Side-chain preferences of a nanobody modelled against CowN

A tryptophan on a helix near the C-terminus is the most distinctive residue at the site studied here, where it lies among histidines, acidic residues and small aliphatic side chains. The target was the N(2)-fixation sustaining protein CowN from Alphaproteobacteria, possibly a single domain of it, and the binder was a 122-residue nanobody. All structures and binding effects described below were computed, and none was measured.

Target sequence: MNDQTPDRYVTFMGIACDTNADRLCEMLAARMAGNDSRWVAYFEKKLAENAQMGHDRLRFIGAQVNALMSFFEEEDDEAALALLWHIEHHCL

Starting nanobody sequence: QVQLVESGGGSAQPGGSLRLSCAVSGSIDGPHLAGWFRQAPGKQRELVARISPRGDRTNYADSVKGRFTISRDNGWNTVYLQSNSLKPEDSAVYYCNVLTYNEGTEEVYRYWGQGTQVTVSS

The predicted pose of the binder on its target:
Amino acid sequence: MNDQTPDRYVTFMGIACDTNADRLCEMLAARMAGNDSRWVAYFEKKLAENAQMGHDRLRFIGAQVNALMSFFEEEDDEAALALLWHIEHHCL
Amino acid sequence: QVQLVESGGGSAQPGGSLRLSCAVSGSIDGPHLAGWFRQAPGKQRELVARISPRGDRTNYADSVKGRFTISRDNGWNTVYLQSNSLKPEDSAVYYCNVLTYNEGTEEVYRYWGQGTQVTVSS
């Protein structure tokens, strides 16, 4: 079935906080790819620090909400912003 | 379904003010990202201002910073744009916009209002 509804974004079902966190991190990685921004190095470092501390992706998002919002605002990635707000409201 | 109805447009003199309102109705499950866009004849629609669901983060186009203020009520029913120090260049149709994430369908949905005309005389 062709999804031709206007302004539709692909997202994920349920209040599945870890799955939503995984999707947001995938969207982050996609926006960082091929990007010369200083944000790339910043988030690579913060992701590595989070993993070194044994923290999951939801913990990473909670610690980086303001930075993530600023980055997605700069990149005009409204789908990522909408998911980030959803995670903050329901999962953090 | 979600409906957005803009109001508060009209004519103003340079230096004047208008307060735009966007009534949000229908089935919105929880907080949503909201914004105001505008489109002048022959131009592309452009972002004017964006506001977070809680109202604590705002973003403005450079052309309106310091003159326009976006706000919203606590119940997520209304989004406002206080438009001060109006210039002829602000003349456009102003559109309200919201983005929602639907957990059940796994989709981000974007909704637009019908627009309200702002005309600033020269």
């Amino acid at each position: 079935m062709n999804d031709q509804t206007p302004d539709r974004y692909v997202t994920f079902m349920g209040i599945a906080c870890d799955t939503n966190a995984d999707r947001l991190c995938e969207m982050l990685a996609a926006r960082m790819a091929g990007n010369d921004s200083r944000w790339v190095a910043y988030f690579e470092k913060k992701l590595a620090e989070n993993a070194q501390m044994g923290h999951d992706r939801l913990r990473f998002i909670g610690a980086q909400v303001n930075a993530l919002m600023s980055f997605f605002e700069e990149e005009d990635d409204e789908a990522a912003l909408a998911l980030l707000w959803h995670i903050e409201h329901h999962c953090l | 379904q979600v409906q957005l109805v803009e109001s508060g447009g009209g004519s103003a003199q340079p230096g004047g003010s208008l307060r735009l309102s966007c009534a949000v109705s229908g089935s919105i499950d929880g907080p949503h990202l909201a914004g105001w866009f505008r489109q002048a004849p022959g131009k592309q629609r452009e972002l004017v201002a964006r506001i977070s669901p809680r109202g604590d983060r705002t973003n403005y186009a450079d052309s309106v910073k310091g003159r326009f203020t976006i706000s919203r009520d606590n119940g997520w029913n209304t989004v406002y744009l206080q438009s001060n120090s109006l210039k002829p260049e602000d003349s456009a149709v102003y559109y309200c916009n919201v983005l929602t994430y639907n957990e059940g369908t796994e989709e981000v949905y974007r909704y637009w209002g019908q627009g309200t005309q702002v005309t600033v005389s020269s």

Residues are numbered sequentially along each chain, without an antibody numbering scheme. A script chose the substitutions, all in the binder, and each variant was built on and compared with the best design so far, called the template. In the starting model, the binder's CDR1 touched target H89, and CDR2 lay against target W85 and formed salt bridges to target E73, D76 and E78. CDR3 reached target N20, A82, L83 and H86, as well as the N-terminal stretch from D7 to M13.

(1) Y101R replaced a CDR3 tyrosine that hydrogen-bonded to target N20 and rested against L83 and H86. Per the model, binding declined relative to the template. The variant could not be placed reliably on the target, so its contacts were unknown. A flexible, charged arginine was probably a poor substitute for a ring beside leucine and histidine.

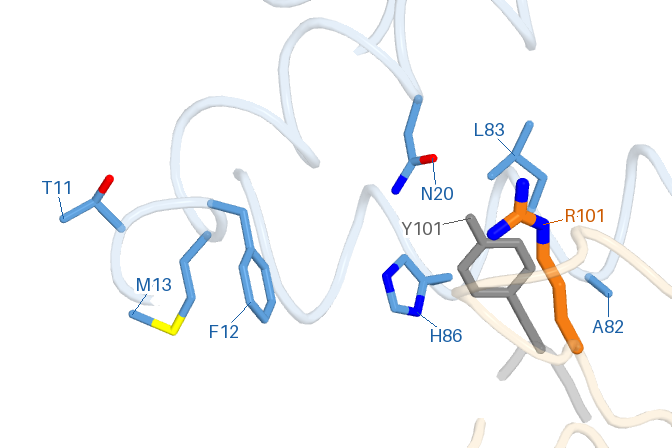
Y101R near target N20, L83 and H86, with the old side chain in gray, the new one in orange and target residues in blue. These views use one predicted model apiece and draw its polar contacts as dashes; only those that persist from model to model count as bonds in the text.

(2) R50K/D56E/Y101L changed the same tyrosine and two CDR2 residues: R50, which formed salt bridges to target D76 and E78, and D56, which grazed target W85. According to the prediction, this variant bound less well than the template. No dependable binding mode emerged. Lysine may have bridged the carboxylates less effectively, and leucine lacked the tyrosine's ring and hydroxyl, but these effects could not be separated.

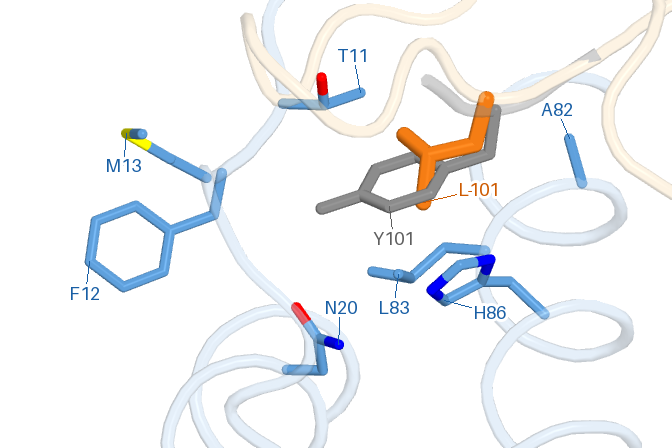
Y101L, overlaid on the template's pose, near target N20, L83 and H86.

(3) N102D/R110N altered CDR3, where N102 had no persistent target contact and R110 formed a salt bridge to target E78. The model suggested that the pair lowered affinity. The orientation of the complex became uncertain. Both substitutions made the binder more negative, which plausibly suited this acidic surface poorly.

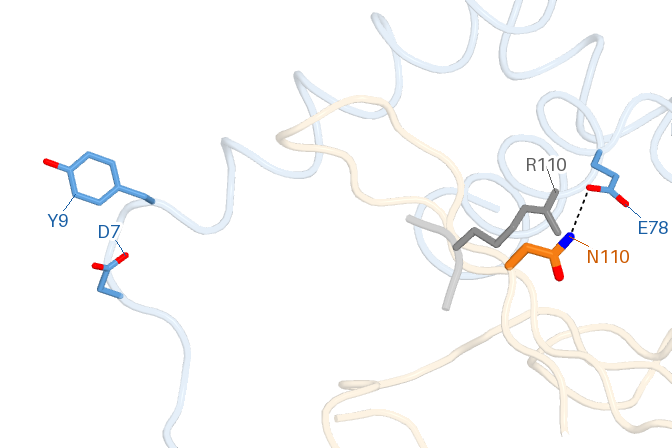
R110N with target D7, Y9 and E78.

(4) R57E/G104S changed a CDR2 arginine that lay against target M69, hydrogen-bonded to S70 and paired with E73, together with a CDR3 glycine that made no lasting contact. Predicted binding fell below that of the template, and no well-defined complex was obtained. Repulsion between the new glutamate and target E73 was a likely cause, although the serine was not tested separately.

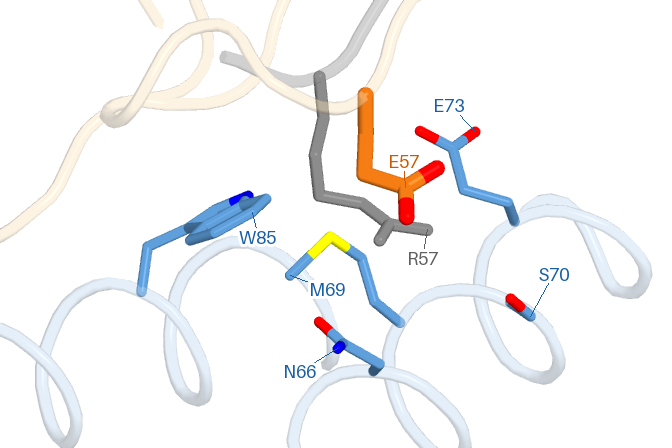
R57E with target M69, S70 and E73.

(5) L33F/G104I replaced a CDR1 leucine in light contact with target L81 and W85, along with the same glycine. The variant was predicted to bind more weakly than the template, and its position on the target was unresolved. Phenylalanine may have crowded the tryptophan, or isoleucine may have restricted the CDR3 loop.

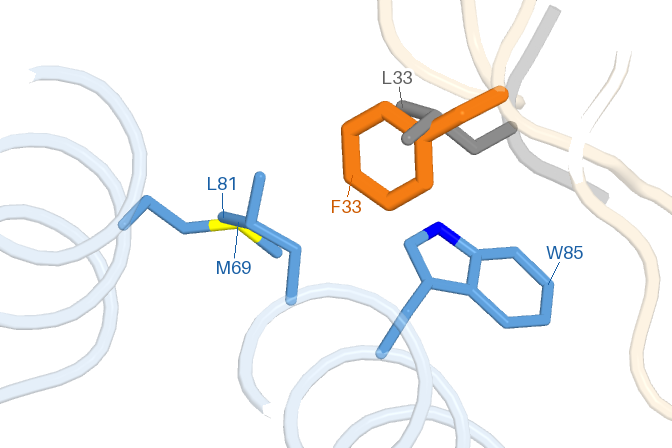
L33F with target M69, L81 and W85.

(6) Y101W/E106G/V108T changed three CDR3 residues. Y101 had engaged target N20, L83 and H86, and E106 had touched target M13. V108 had made a backbone hydrogen bond to target Y9 and side-chain contacts with Y9, T11, A79 and A82. The model suggested a large rise in affinity, and this variant became the template. The pose shifted, and W101 now lay against target R23, L83 and H86, without the hydrogen bond to N20. G106 only brushed target R23, T108 kept light contact with target A79 and A82, and binder E103 lost its packing against target H86. The broader indole probably covered the surface between the helices more fully, while positions 106 and 108 released the target's N-terminal stretch. No substitution could be credited alone.

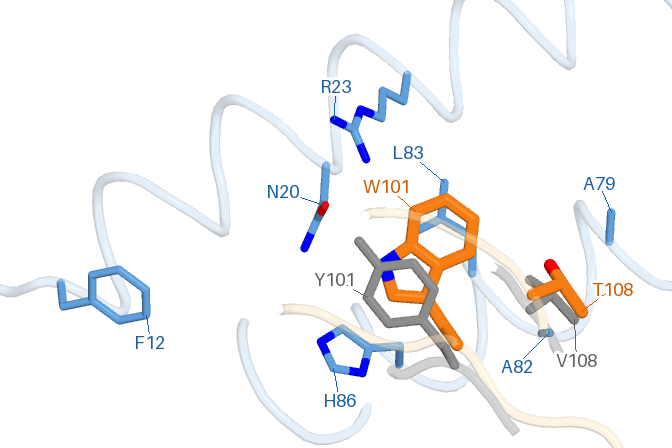
Y101W and V108T with target N20, R23, A79, A82, L83 and H86.

(7) G106L placed a side chain on the CDR3 glycine that skimmed target R23. Per the model, binding stayed about level, and the template was retained. Leucine made only glancing contact with target T19, N20 and R23. Elsewhere, binder W101 gained a hydrogen bond to target N20, and binder E103 settled against target N20 and H86. These additions brought no net benefit, suggesting that position 106 lay at a tolerant edge of the interface.

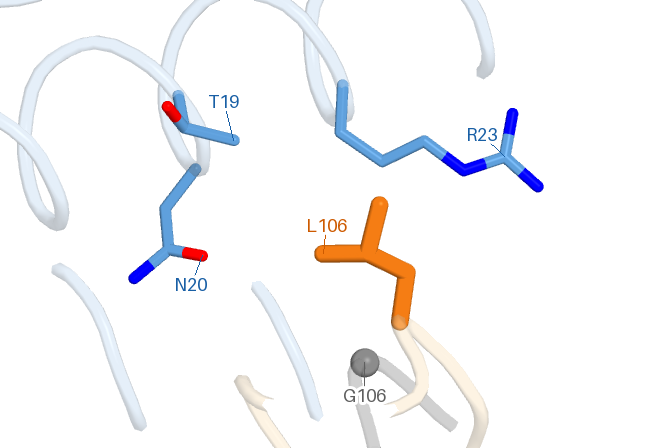
G106L with target T19, N20 and R23.

(8) S52G removed a small CDR2 side chain that sat against target W85. According to the prediction, the variant bound less tightly than the template. Glycine scarcely reached the tryptophan, and a new contact between binder W101 and target A82 did not compensate. The serine probably supplied a close fit to the indole, and glycine may also have loosened the loop.

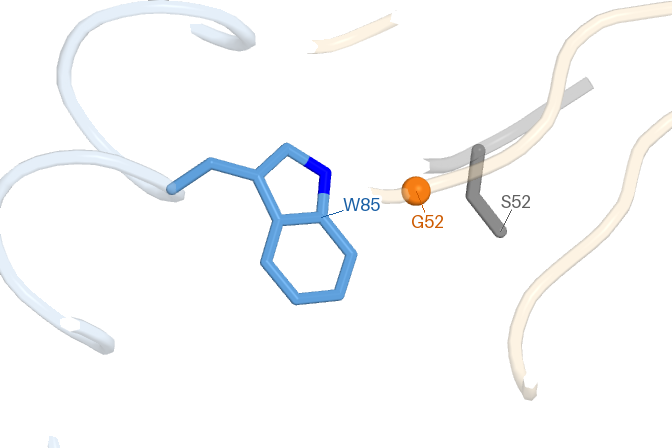
S52G beside target W85.

(9) R54K exchanged a CDR2 arginine that both lay along target W85 and formed a salt bridge to E88. The model suggested that this left affinity lower than before. Lysine preserved the salt bridge but lost the tryptophan contact. Charge alone therefore seemed insufficient, perhaps because arginine's flat guanidinium group lies against an aromatic ring more readily than an ammonium group does.

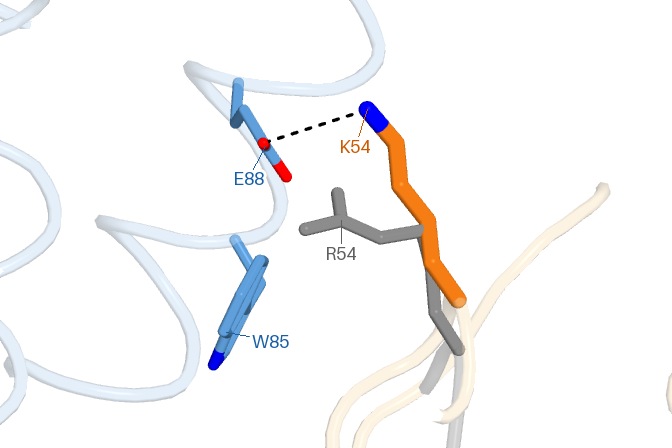
R54K with target W85 and E88.

(10) R50H/P53Y replaced the CDR2 arginine paired with target D76 and E78 and the proline in contact with target W85. Modelled binding dropped sharply relative to the template, and no credible arrangement of the complex was found. A shorter, mostly neutral histidine was unlikely to maintain the salt bridges, while tyrosine added bulk and removed proline's backbone constraint. Either could have caused the decline.

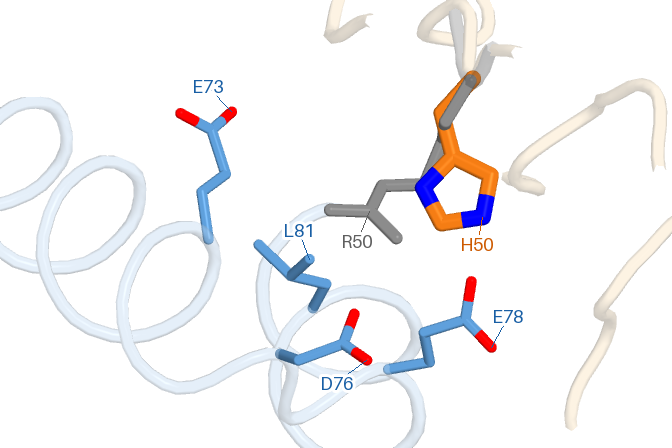
R50H, overlaid on the template's pose, with target E73, D76, E78 and L81.

(11) L33D/L99A/T100I changed L33 in CDR1, now seated against target L81 and W85, and two CDR3 residues: L99, which contacted target E78 and A82, and T100, which grazed A82. The variant was predicted to bind far more weakly than the template and could not be positioned with confidence. A carboxylate on a hydrophobic patch and a gap left by alanine were both plausible causes, and the isoleucine's role was unknown.

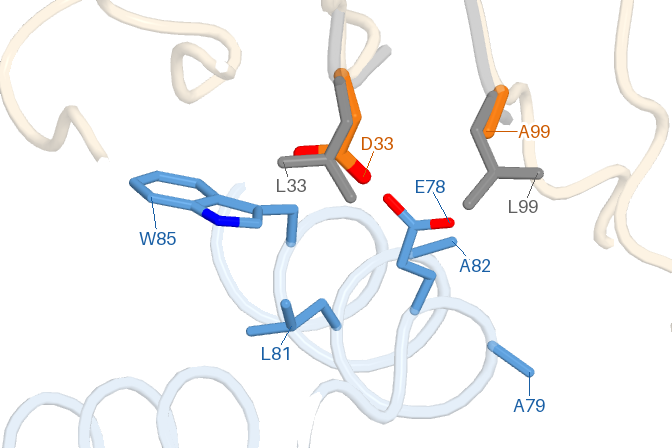
L33D and L99A, overlaid on the template's pose, with target E78, L81, A82 and W85.

(12) D56M/W101N replaced the CDR2 aspartate at the margin of target W85 and the CDR3 tryptophan spanning target R23, L83 and H86. The model suggested a large loss of affinity and gave no trustworthy structure. Asparagine could cover little of the indole's footprint. A preference for a large aromatic residue would fit every variant at position 101, although D56M may have contributed here.

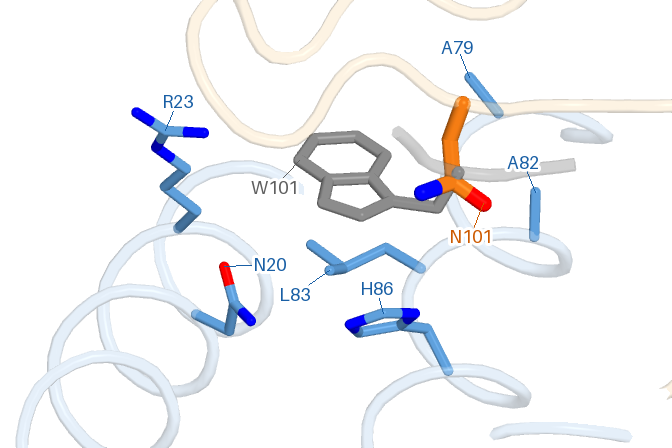
W101N, overlaid on the template's pose, with target R23, L83 and H86.

(13) S52T added a methyl group to the CDR2 serine adjoining target W85. Per the model, binding weakened relative to the template. Threonine still contacted the tryptophan, but binder R50 lost its salt bridge to target D76, and binder R57 lost a contact with target W85. The branched side chain may have displaced its neighbours. Together with S52G, this implied a narrow size tolerance centred on serine.

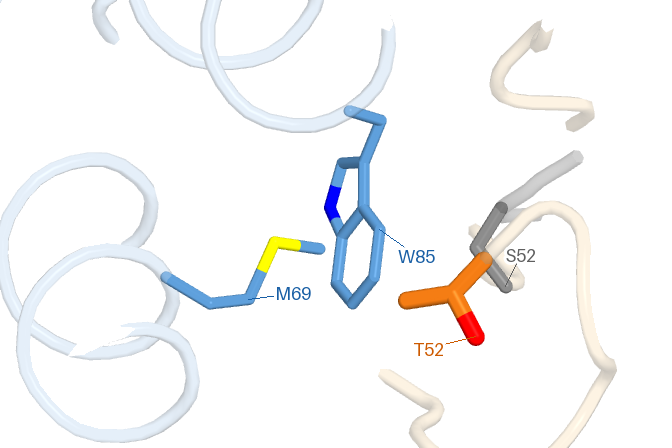
S52T with target M69 and W85.

(14) G104A added a methyl group to the CDR3 glycine that had no consistent target contact. According to the prediction, this variant bound better than the template, which it replaced. Alanine made no stable contact either, so the interface did not explain the gain. It may have steadied the loop. Serine and isoleucine had been tried here only alongside other substitutions and on the starting design, so they offered no clean comparison.

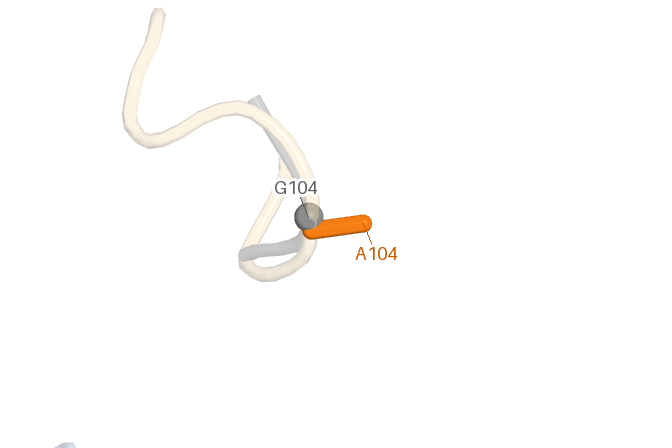
G104A, with no target residue close enough to be drawn.

(15) P53L/L99M changed the CDR2 proline against target W85 and the CDR3 leucine against target E78 and A82. The model suggested that affinity ended far below the template's, with the binding geometry left undetermined. Both replacements were hydrophobic, so shape or backbone rigidity probably mattered at one or both positions.

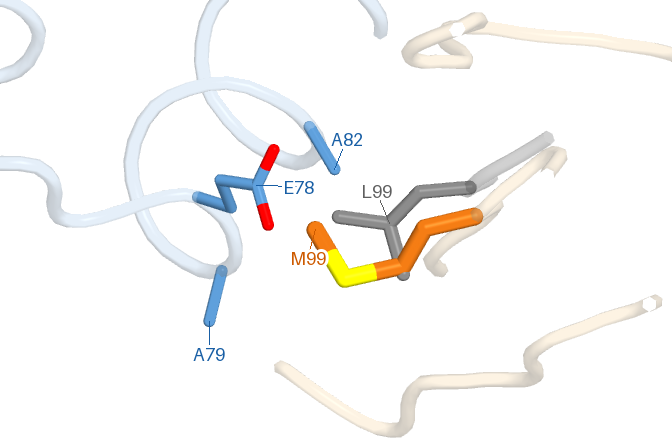
L99M, overlaid on the template's pose, with target E78, A79 and A82.

(16) P53I/R57Y/E103F changed the same proline, the CDR2 arginine engaging target M69, S70 and E73, and a CDR3 glutamate now hydrogen-bonded to target N20 and H86. Computed binding fell steeply from the template's level, and no convincing complex was produced. Tyrosine could not form the salt bridge, nor phenylalanine the side-chain hydrogen bonds, and the proline was again absent. The loss could not be apportioned among them.

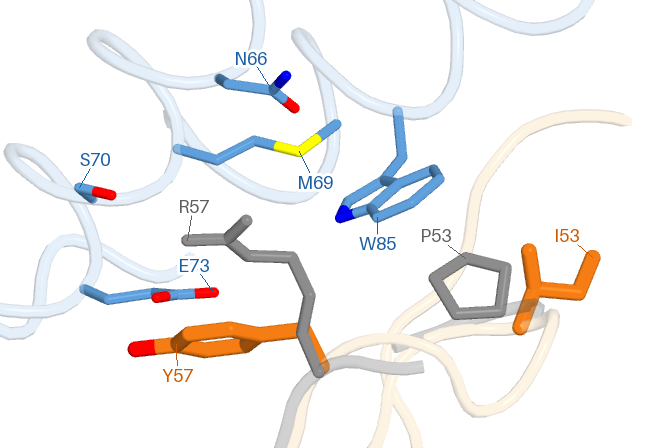
R57Y and P53I, overlaid on the template's pose, with target M69, S70, E73 and W85.

(17) H32Y/R110H replaced a CDR1 histidine without sustained target contact and the CDR3 arginine paired with target E78. The variant was predicted to bind more tightly than the template and took its place. Y32 also stayed off the target, while H110 hydrogen-bonded to target E78. Binder W101 gained contact with target M27, and binder L33 lost contact with target L81 and A82. A small repositioning may have seated the indole better, but neither substitution was isolated. The salt bridge at position 110 thus appeared dispensable, so its loss need not have explained the result for N102D/R110N.

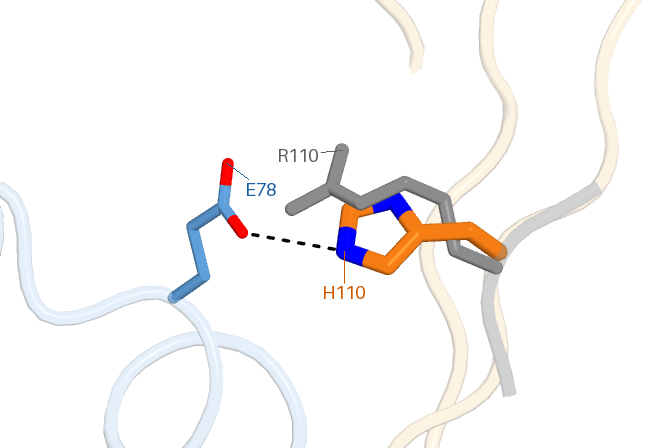
R110H beside target E78.

This last variant, H32Y/Y101W/G104A/E106G/V108T/R110H relative to the start, was the best overall. It was predicted to bind far better than the starting design, and its interface was modelled with confidence.

Final nanobody sequence: QVQLVESGGGSAQPGGSLRLSCAVSGSIDGPYLAGWFRQAPGKQRELVARISPRGDRTNYADSVKGRFTISRDNGWNTVYLQSNSLKPEDSAVYYCNVLTWNEATGETYHYWGQGTQVTVSS

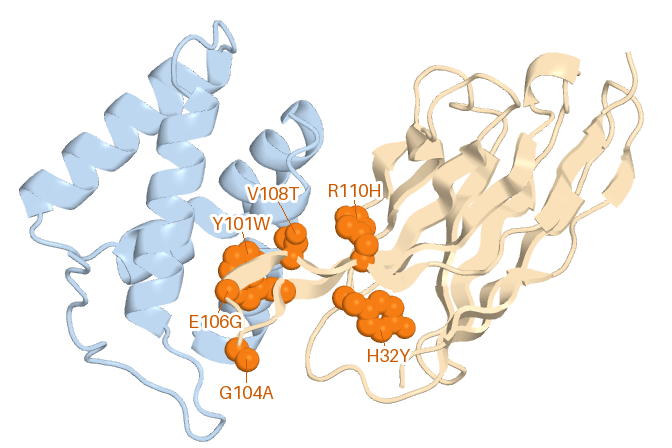
The final complex, with the target in pale blue, the binder in pale orange and side chains that differ from the start as orange spheres.

Taken together, the predictions favored a binder that surrounded target W85 with closely fitting side chains: P31, L33, S52, P53 and R54. Single substitutions supported serine at position 52 and arginine at position 54, the latter also pairing with target E88. On the acidic part of the site, the favored design held R50 against target D76 and E78 and R57 against target E73, while histidine at position 110 sufficed as a further partner for E78. In CDR3, the predictions favored a large aromatic residue at position 101, with tryptophan covering target R23, M27, A82, L83 and H86. It was accompanied by L99 against target E78 and A82, T108 against target A79, and E103 hydrogen-bonding to target N20, H86 and the A16 backbone. Alanine was preferred to glycine at position 104, and position 106 accepted either glycine or leucine.

The predictions disfavored shrinking or branching position 52, lysine at position 54 and non-aromatic residues at position 101. They also weighed against replacing binder L33, R50, P53, R57, L99 or E103 and against adding negative charge near the target's carboxylates, although that evidence came only from combined substitutions.